# Comparing antibody variants against a bacterial DUF600 family protein

Target sequence: MTSPKDEIVFQIGNLIGQAANASVEHWDYAGFMFDTASKGGSSYLYTDGIRGSLETGNIRRELRQSFLRLRDLTQIAGDDPWIRCLAMIRFEDRALRMLFEFDDKSRWEIGPTNARDAYRIIVGDAFPEDFQ

Starting antibody Fv: VH: QVQLQQSDAELVKPGASVKISCKASGYTFTRWSIHWAKQKPEQGLEWIGYIHPLSGVTKYNEKFKGKATLTADKSSSTAYMQLNSLTSEDSAVYFCKRGAIDHWGQGTTLTVSS VL: DIQMTQSPASLSVSVGETVTITCRASENIENNIAWYQQKQGKSPQLLVYALSFLGDGVPSRFSGSGSGTQYSLKINSLQSEDFGSYYCQHYDILQVTFGGGTRLEIK

A model of the two together, with the target as the first chain:
């Protein structure tokens, strides 16, 4: 028996994984960072620590709607909802990690000053055991 | 630390085949691709292709399709490149490397002579 | 396939000079470029990756720059240990192309 929350988590993972499979023949990590303020975010695809392009254009509307529904389903009455969500899939074991940020509007923000550390920031947060 | 140890230099006759090994240590072998490159004197570096040990996915530079065959043995953490139908044009130093950017093996010199 | 055209093929310079080596890509490579130094008889050694990030232990006199299809490696205040061959490399997630190389000789 699966809850509505479990179903939407599976759908987010499936959308990301299908986009990754369509983007390259082999990938190590794929993911999406959703930002509630913009109702969008950034996609990630990594092989050998090298960032590739995760093509999400054809699924972006469905992905957005899925993250917004996840937010509704994870909202606890009386508490502030999360403001950013990082969803990451590891190809090796199909593990899906969902991380929620409630306060720091800059968490997982990647720009010129931290671009060289993006792999460690994004994938390192989701799969810290892979970064020893 | 990451190390890639390649097999010793080879001297072979034209028409033969050779299999060069690349033994990895210091990291999880199944999580990184192994790339191969060829270097002839005065001719620079050429990318041959890669294999990813976990998935078995390979990709070859078109110039080397039919010449090179890449395999990996997860149990021994060793990648292999077989070169077939050798000619003098195959005489070169061959490198393995972890991933596309860094961690090179020491190189294996192949000499094809009659 | 992406082609990398590296120039010059060779260069003779004196210690203390500044050297610039260029690579032109056949299409936009979005700063996915690395630079290597290779001494005779040795494996290539990483100098710069992702356009401008120095490899471990690489002196700050080396720098990478460029965008789009035009990229450069600059060596400020050349030292005697800097002679050898230099290669640019484009990489994407699963593909690699090397430039033709530049032989740097000390006068």
């Amino acid at each position: 028996m699966t809850s509505p929350k479990d179903e939407i988590v599976f759908q987010i993972g499936n959308l990301i994984g299908q986009a990754a499979n369509a983007s390259v023949e082999h990938w190590d990590y794929a993911g999406f960072m959703f930002d509630t303020a913009s109702k969008g975010g950034s996609s990630y695809l990594y092989t050998d620590g090298i960032r590739g392009s995760l093509e999400t254009g054809n699924i972006r509307r469905e992905l957005r709607q899925s993250f917004l529904r996840l937010r509704d389903l994870t909202q606890i009455a009386g508490d502030d909802p999360w403001i950013r969500c990082l969803a990451m899939i590891r190809f090796e074991d199909r593990a899906l990690r969902m991380l929620f940020e409630f306060d720091d509007k800059s968490r997982w923000e990647i720009g010129p000053t931290n671009a060289r550390d993006a792999y460690r920031i994004i994938v390192g947060d989701a799969f810290p055991e892979d970064f020893q | 630390q990451v190390q890639l140890q390649q097999s010793d230099a080879e001297l072979v006759k034209p028409g033969a085949s050779v299999k060069i090994s690349c033994k990895a240590s210091g990291y999880t072998f199944t999580r990184w691709s192994i790339h191969w490159a060829k270097q002839k004197p005065e001719q620079g570096l050429e990318w041959i292709g890669y294999i990813h040990p976990l998935s078995g996915v390979t990709k070859y530079n078109e110039k080397f399709k039919g010449k090179a065959t890449l395999t990996a043995d997860k149990s021994s953490s060793t990648a292999y490149m077989q070169l077939n139908s050798l000619t003098s044009e195959d005489s070169a130093v061959y490198f393995c490397k972890r991933g596309a950017i860094d961690h090179w093996g020491q190189g294996t010199t192949l000499t094809v002579s009659s | 396939d992406i082609q990398m055209t590296q120039s010059p093929a060779s260069l003779s310079v004196s210690v203390g000079e500044t050297v610039t080596i260029t690579c032109r890509a056949s299409e936009n490579i979005e700063n996915n470029i690395a630079w290597y130094q290779q001494k005779q008889g040795k494996s290539p050694q990483l100098l710069v990756y992702a356009l401008s990030f120095l490899g471990d232990g690489v002196p700050s006199r080396f720098s990478g720059s460029g965008s789009g299809t035009q990229y450069s490696l600059k060596i400020n205040s050349l030292q005697s240990e800097d002679f050898g061959s230099y290669y640019c490399q484009h990489y994407d997630i699963l593909q690699v192309t090397f430039g033709g190389g530049t032989r740097l000789e000390i006068k």

The site consists largely of target loops and is rich in acidic residues. Initially, the heavy chain meets target E25, H26, D28, D48, I50, F91, E92 and D130, while the light chain covers target V24, L45, T47, I50, G52 and R116.

Binder residues are marked heavy or light, and numbering is sequential along each chain. Every structure here, like every gain, loss or tie in affinity, is computed rather than measured.

## 1. Heavy A100W

Does heavy A100W show enhanced affinity over the starting design?

No, predicted affinity is greatly diminished. The alanine only grazes target D48 and I50, and the tryptophan mutant has no reliably modelled pose. The large ring probably lacks room here.

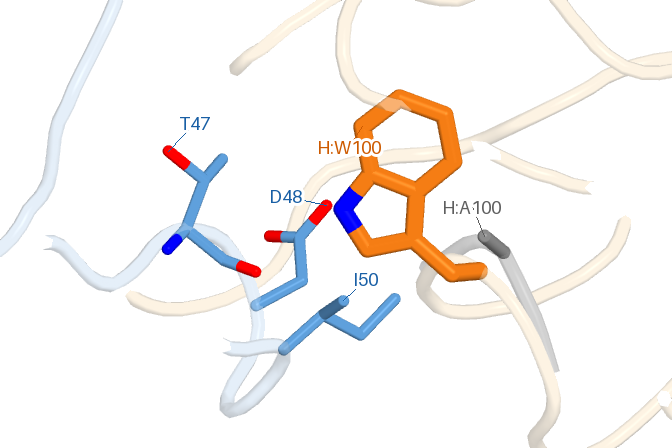
Heavy A100W overlaid on the earlier pose near target T47, D48 and I50, with the old side chain gray, the new one orange and target residues blue. These views use one predicted model apiece and draw its polar contacts as dashes; the text goes by what most predictions agree on, which may be fewer bonds.

## 2. Heavy R31Y/H52T and light Y91L

Would heavy R31Y/H52T with light Y91L outcompete the running best?

No, it is predicted to lose badly. Heavy R31 forms salt bridges with target E92 and D130, heavy H52 hydrogen-bonds to target H26 and D28, and light Y91 rests against target I50. The mutant cannot be placed with confidence, and no single substitution can be blamed.

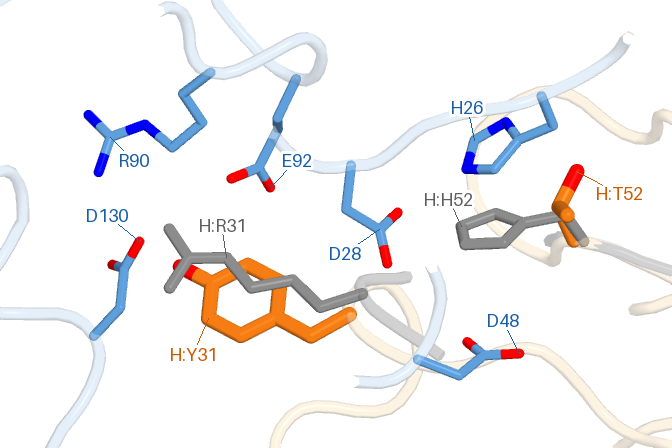
Heavy R31Y/H52T overlaid on the earlier pose near target H26, D28, E92 and D130.

## 3. Light L94D

Is light L94D affinity-enhancing, affinity-reducing or affinity-neutral?

Strongly affinity-reducing, by prediction. The leucine lies against target T47, whereas the aspartate mutant has no dependable pose. A carboxylate plausibly gives up nonpolar contact while bringing negative charge to an already acidic site.

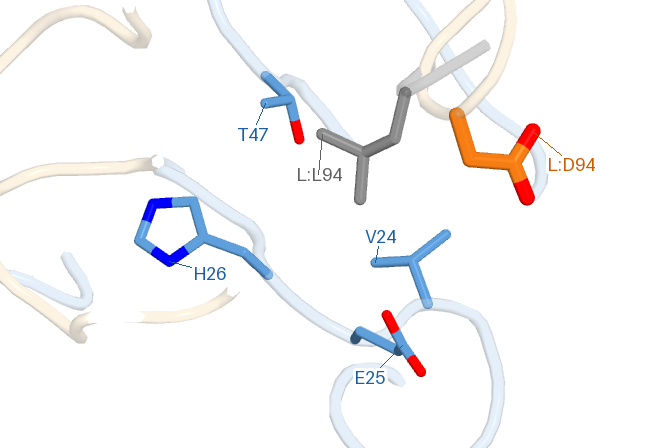
Light L94D with target V24, E25, H26 and T47.

## 4. Heavy R31K

What happens to affinity when heavy R31K is introduced?

Predicted affinity rises, and this mutant becomes the running best. In CDR-H1, arginine pairs with target E92 and D130 but sits close to the positive target R90. Lysine keeps both salt bridges without that close approach, so reduced repulsion may explain the gain. It comes despite heavy H52 losing its hydrogen bond to target D28.

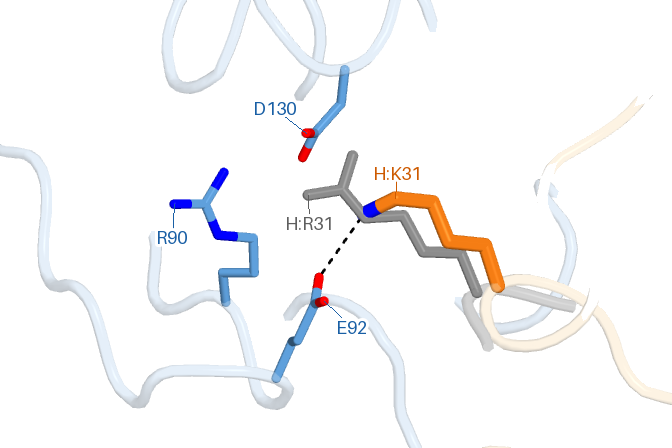
Heavy R31K with target R90, E92 and D130.

## 5. Heavy L54N

Does heavy L54N enhance affinity over the running best?

No, computed affinity is much diminished. This CDR-H2 leucine leans on target E92, and with asparagine the binding arrangement is uncertain. A polar amide may be a poor replacement for leucine's nonpolar surface.

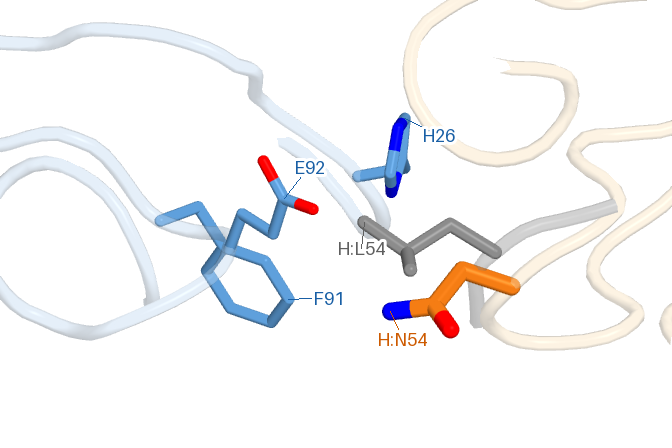
Heavy L54N with target H26, F91 and E92.

## 6. Light F53D

Would light F53D outcompete the running best?

Plausibly not; the two are predicted to be about evenly matched, so phenylalanine stays. Its ring in CDR-L2 lies against target R116, while aspartate forms a salt bridge with the same residue. One interaction seems to compensate for the other, perhaps because pairing charges also costs them some hydration.

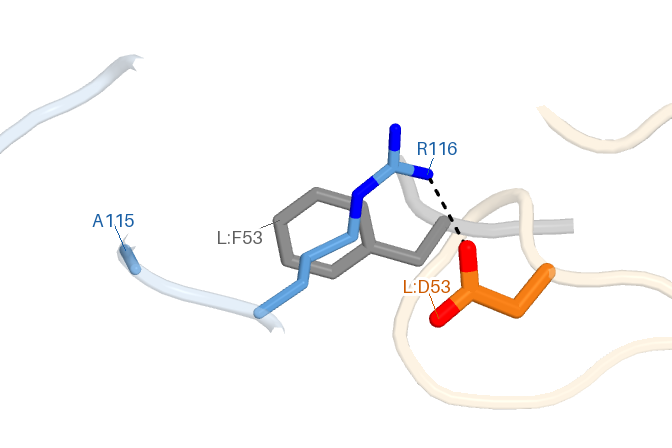
Light F53D with target A115 and R116.

## 7. Heavy H52Y

Does heavy H52Y count as affinity-enhancing, reducing or neutral?

It is modelled as sharply affinity-reducing. The histidine both touches and hydrogen-bonds to target H26, and no trustworthy pose emerges with tyrosine. Although tyrosine is also aromatic and can hydrogen-bond, its longer reach probably does not match this geometry.

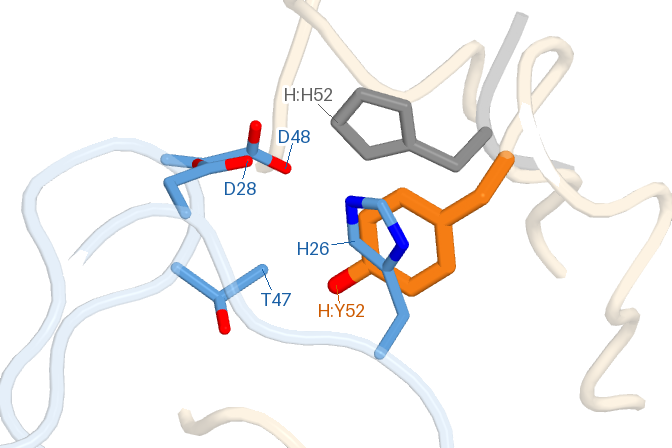
Heavy H52Y with target H26, D28, T47 and D48.

## 8. Heavy H52T and light Y91W/I93V

What happens to affinity with heavy H52T and light Y91W/I93V?

Predicted affinity falls steeply. Beforehand, heavy H52 bonds to target H26, light Y91 meets target I50, and light I93 nestles among target V24, L45, Y46, T47 and G52. The mutant's contacts are uncertain, and the effects of removing the histidine, enlarging the ring and trimming the isoleucine cannot be separated.

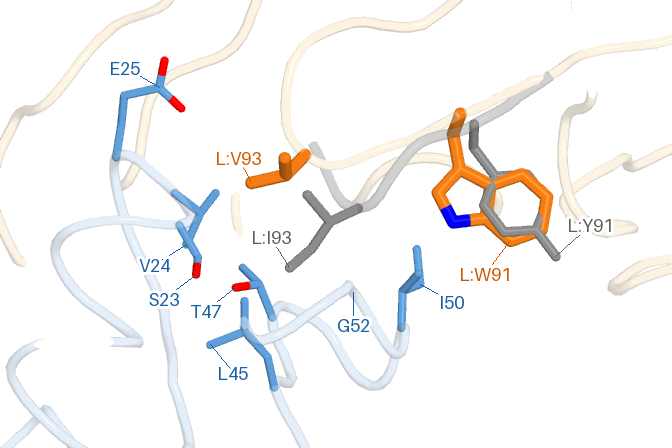
Light Y91W/I93V overlaid on the earlier pose near target V24, L45, T47, I50 and G52.

## 9. Heavy A100P

Does heavy A100P show enhanced affinity over the running best?

Yes, predicted affinity is enhanced, and the substitution is carried forward with heavy R31K. Where alanine only brushes target D48 and I50, proline sits firmly against both. Its compact ring plausibly fills a space too small for tryptophan, and may also stiffen CDR-H3.

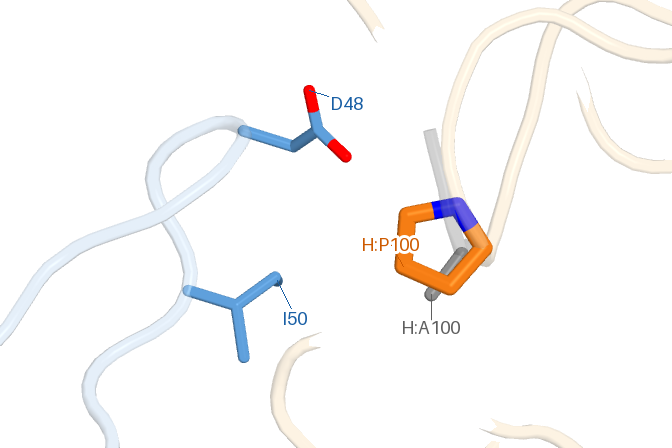
Heavy A100P with target D48 and I50.

## 10. Heavy S55D

Would heavy S55D outcompete the running best for the target?

No, it is expected to lose by a wide margin. The serine hydrogen-bonds to target H26, while the aspartate mutant has no convincing pose. Losing the hydroxyl and adding negative charge near the target's acidic loops could both contribute.

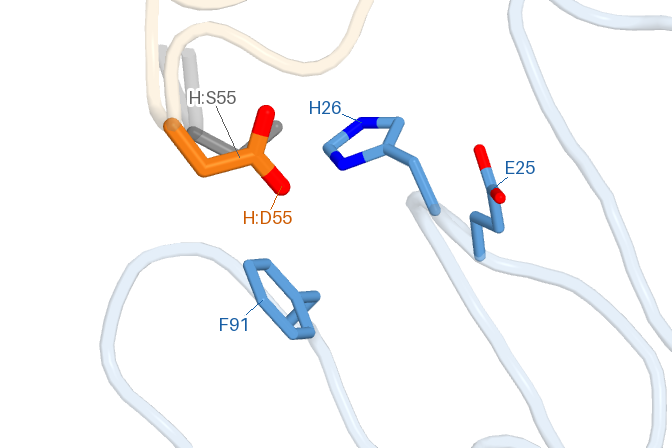
Heavy S55D with target E25, H26 and F91.

## 11. Heavy Y50D

Is heavy Y50D affinity-enhancing, reducing or neutral?

Markedly affinity-reducing, as computed. The tyrosine only skims target E25 and H26, and aspartate makes no lasting target contact. Elsewhere, heavy K59 loses its salt bridge to target E25 and light I93 loses contact with target L45, although heavy H52 regains its bond to target D28. The tyrosine may therefore matter mainly by supporting its neighbours.

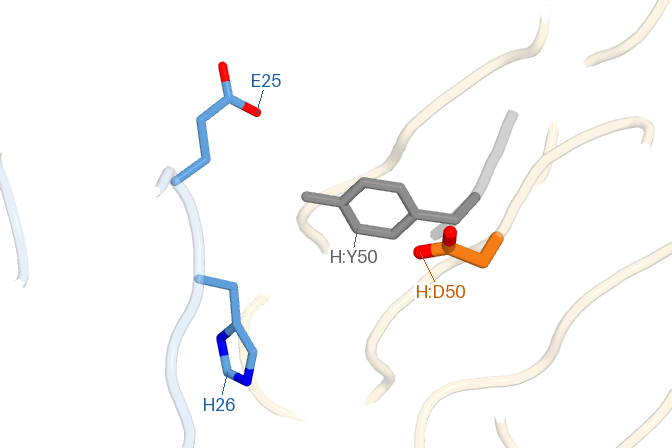
Heavy Y50D with target E25 and H26.

## 12. Heavy H52R

How does affinity respond to heavy H52R?

It falls sharply in the prediction. The histidine that bonds to target H26 is gone, and the mutant cannot be reliably positioned. Positive charge might seem suited to an acidic site, but, as with tyrosine, histidine's size and bonding geometry appear to matter more.

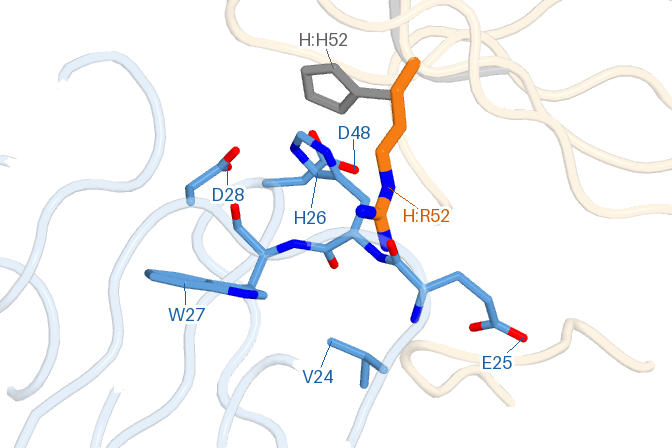
Heavy H52R overlaid on the earlier pose near target E25, H26, D28 and D48.

## 13. Light L51A/D92S/L94K

Does light L51A/D92S/L94K enhance affinity over the running best?

Yes, modelled affinity is enhanced, and all three substitutions are kept. Light 51 has no stable target contact before or after, and light 92 only grazes target I50 in either form. At light 94, leucine's contacts with target H26 and T47 give way to a hydrogen bond from lysine to the backbone of target S23. Heavy L54 also gains packing against target F91, and heavy K59 against target E25.

A more positive CDR-L3 may suit the acidic site, consistent with the light L94D result, but no substitution can be credited alone.

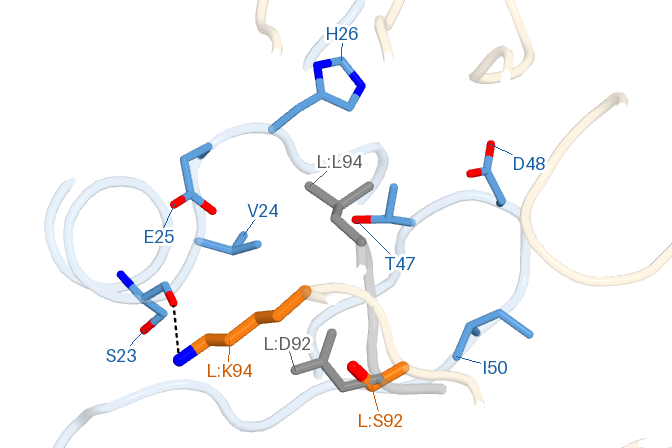
Light D92S/L94K with target S23, H26, T47 and I50.

## 14. Heavy Y50I and light F53N/S92V

Would heavy Y50I with light F53N/S92V outcompete the running best?

No, the prediction puts it far behind. Light N53 keeps the contact with target R116 and adds a hydrogen bond, but heavy 50 and light 92 lose their faint target contacts. CDR-H2 also loosens: heavy H52 loses its bond to target H26, heavy S55 its packing with target F91, and heavy K59 its packing with target E25. This fits a supporting role for heavy Y50 without isolating it.

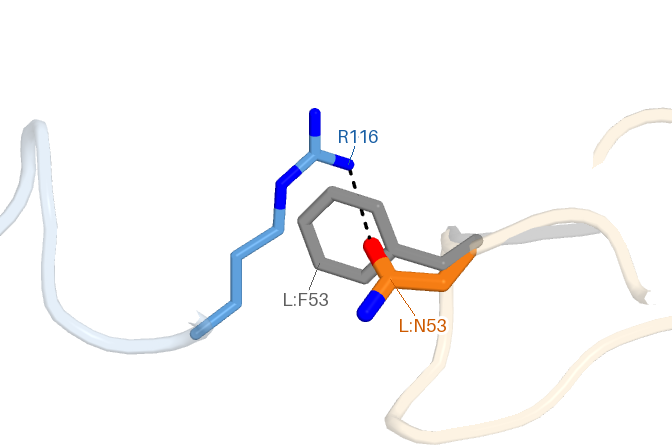
Light F53N with target R116.

## 15. Heavy H52L/L54W/P100Y

Is heavy H52L/L54W/P100Y affinity-enhancing, reducing or neutral?

It is predicted to be severely affinity-reducing. Heavy H52 bonds to target H26, heavy L54 meets target F91 and E92, and heavy P100 meets target D48. The mutant's pose is unresolved. A lost hydrogen bond and crowding by two large rings are possible causes.

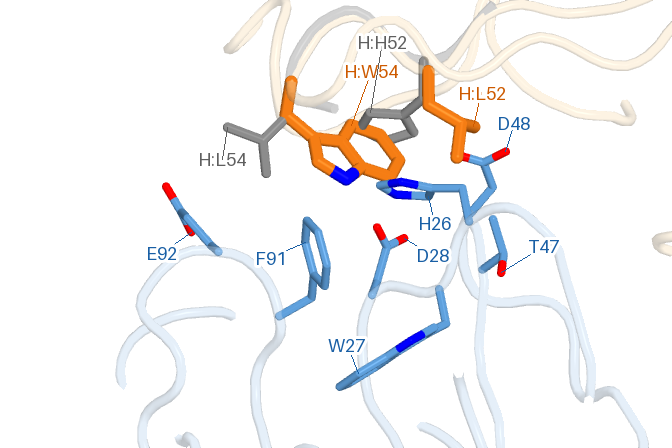
Heavy H52L/L54W overlaid on the earlier pose near target H26, D28, F91 and E92.

## Which design ranks best?

The best carries heavy R31K/A100P and light L51A/D92S/L94K. Its predicted binding is far better than the start's, and its interface is modelled with confidence.

Final sequence: VH: QVQLQQSDAELVKPGASVKISCKASGYTFTKWSIHWAKQKPEQGLEWIGYIHPLSGVTKYNEKFKGKATLTADKSSSTAYMQLNSLTSEDSAVYFCKRGPIDHWGQGTTLTVSS VL: DIQMTQSPASLSVSVGETVTITCRASENIENNIAWYQQKQGKSPQLLVYAASFLGDGVPSRFSGSGSGTQYSLKINSLQSEDFGSYYCQHYSIKQVTFGGGTRLEIK

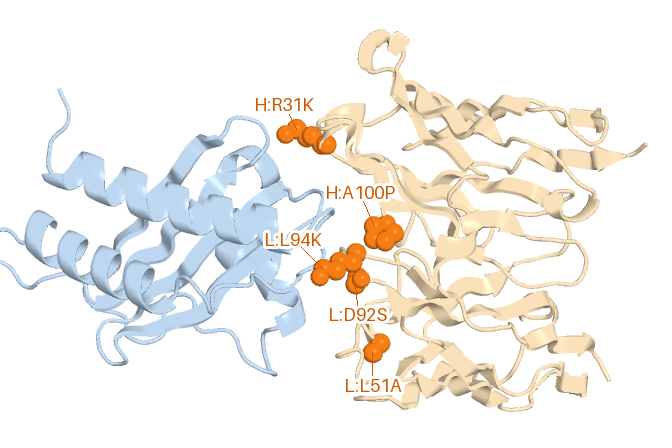
The final complex, with the target pale blue, the binder pale orange and side chains that differ from the start as orange spheres.

## What does this target want from a binder?

The predictions favor lysines at heavy 31 and 59, facing target E92 and E25, and compact hydrogen-bonding side chains at heavy H52 and S55, facing target H26. Target D48 is held by hydrogen bonds from heavy S33 and packing from heavy W32 and P100.

Nonpolar contact comes from heavy L54 against target F91 and E92, and from heavy I101 and light Y91 and I93 around target I50. Light K94 reaches the backbone of target S23, while light 53 accepts either phenylalanine or aspartate opposite target R116. Several of these positions are never varied alone, so their roles rest on modelled contacts.

The predictions argue against aspartate at heavy 50, heavy 55 or light 94, bulky aromatics at heavy 100, asparagine at heavy 54, and replacing heavy H52. They also favor keeping heavy Y50, however little it touches the target.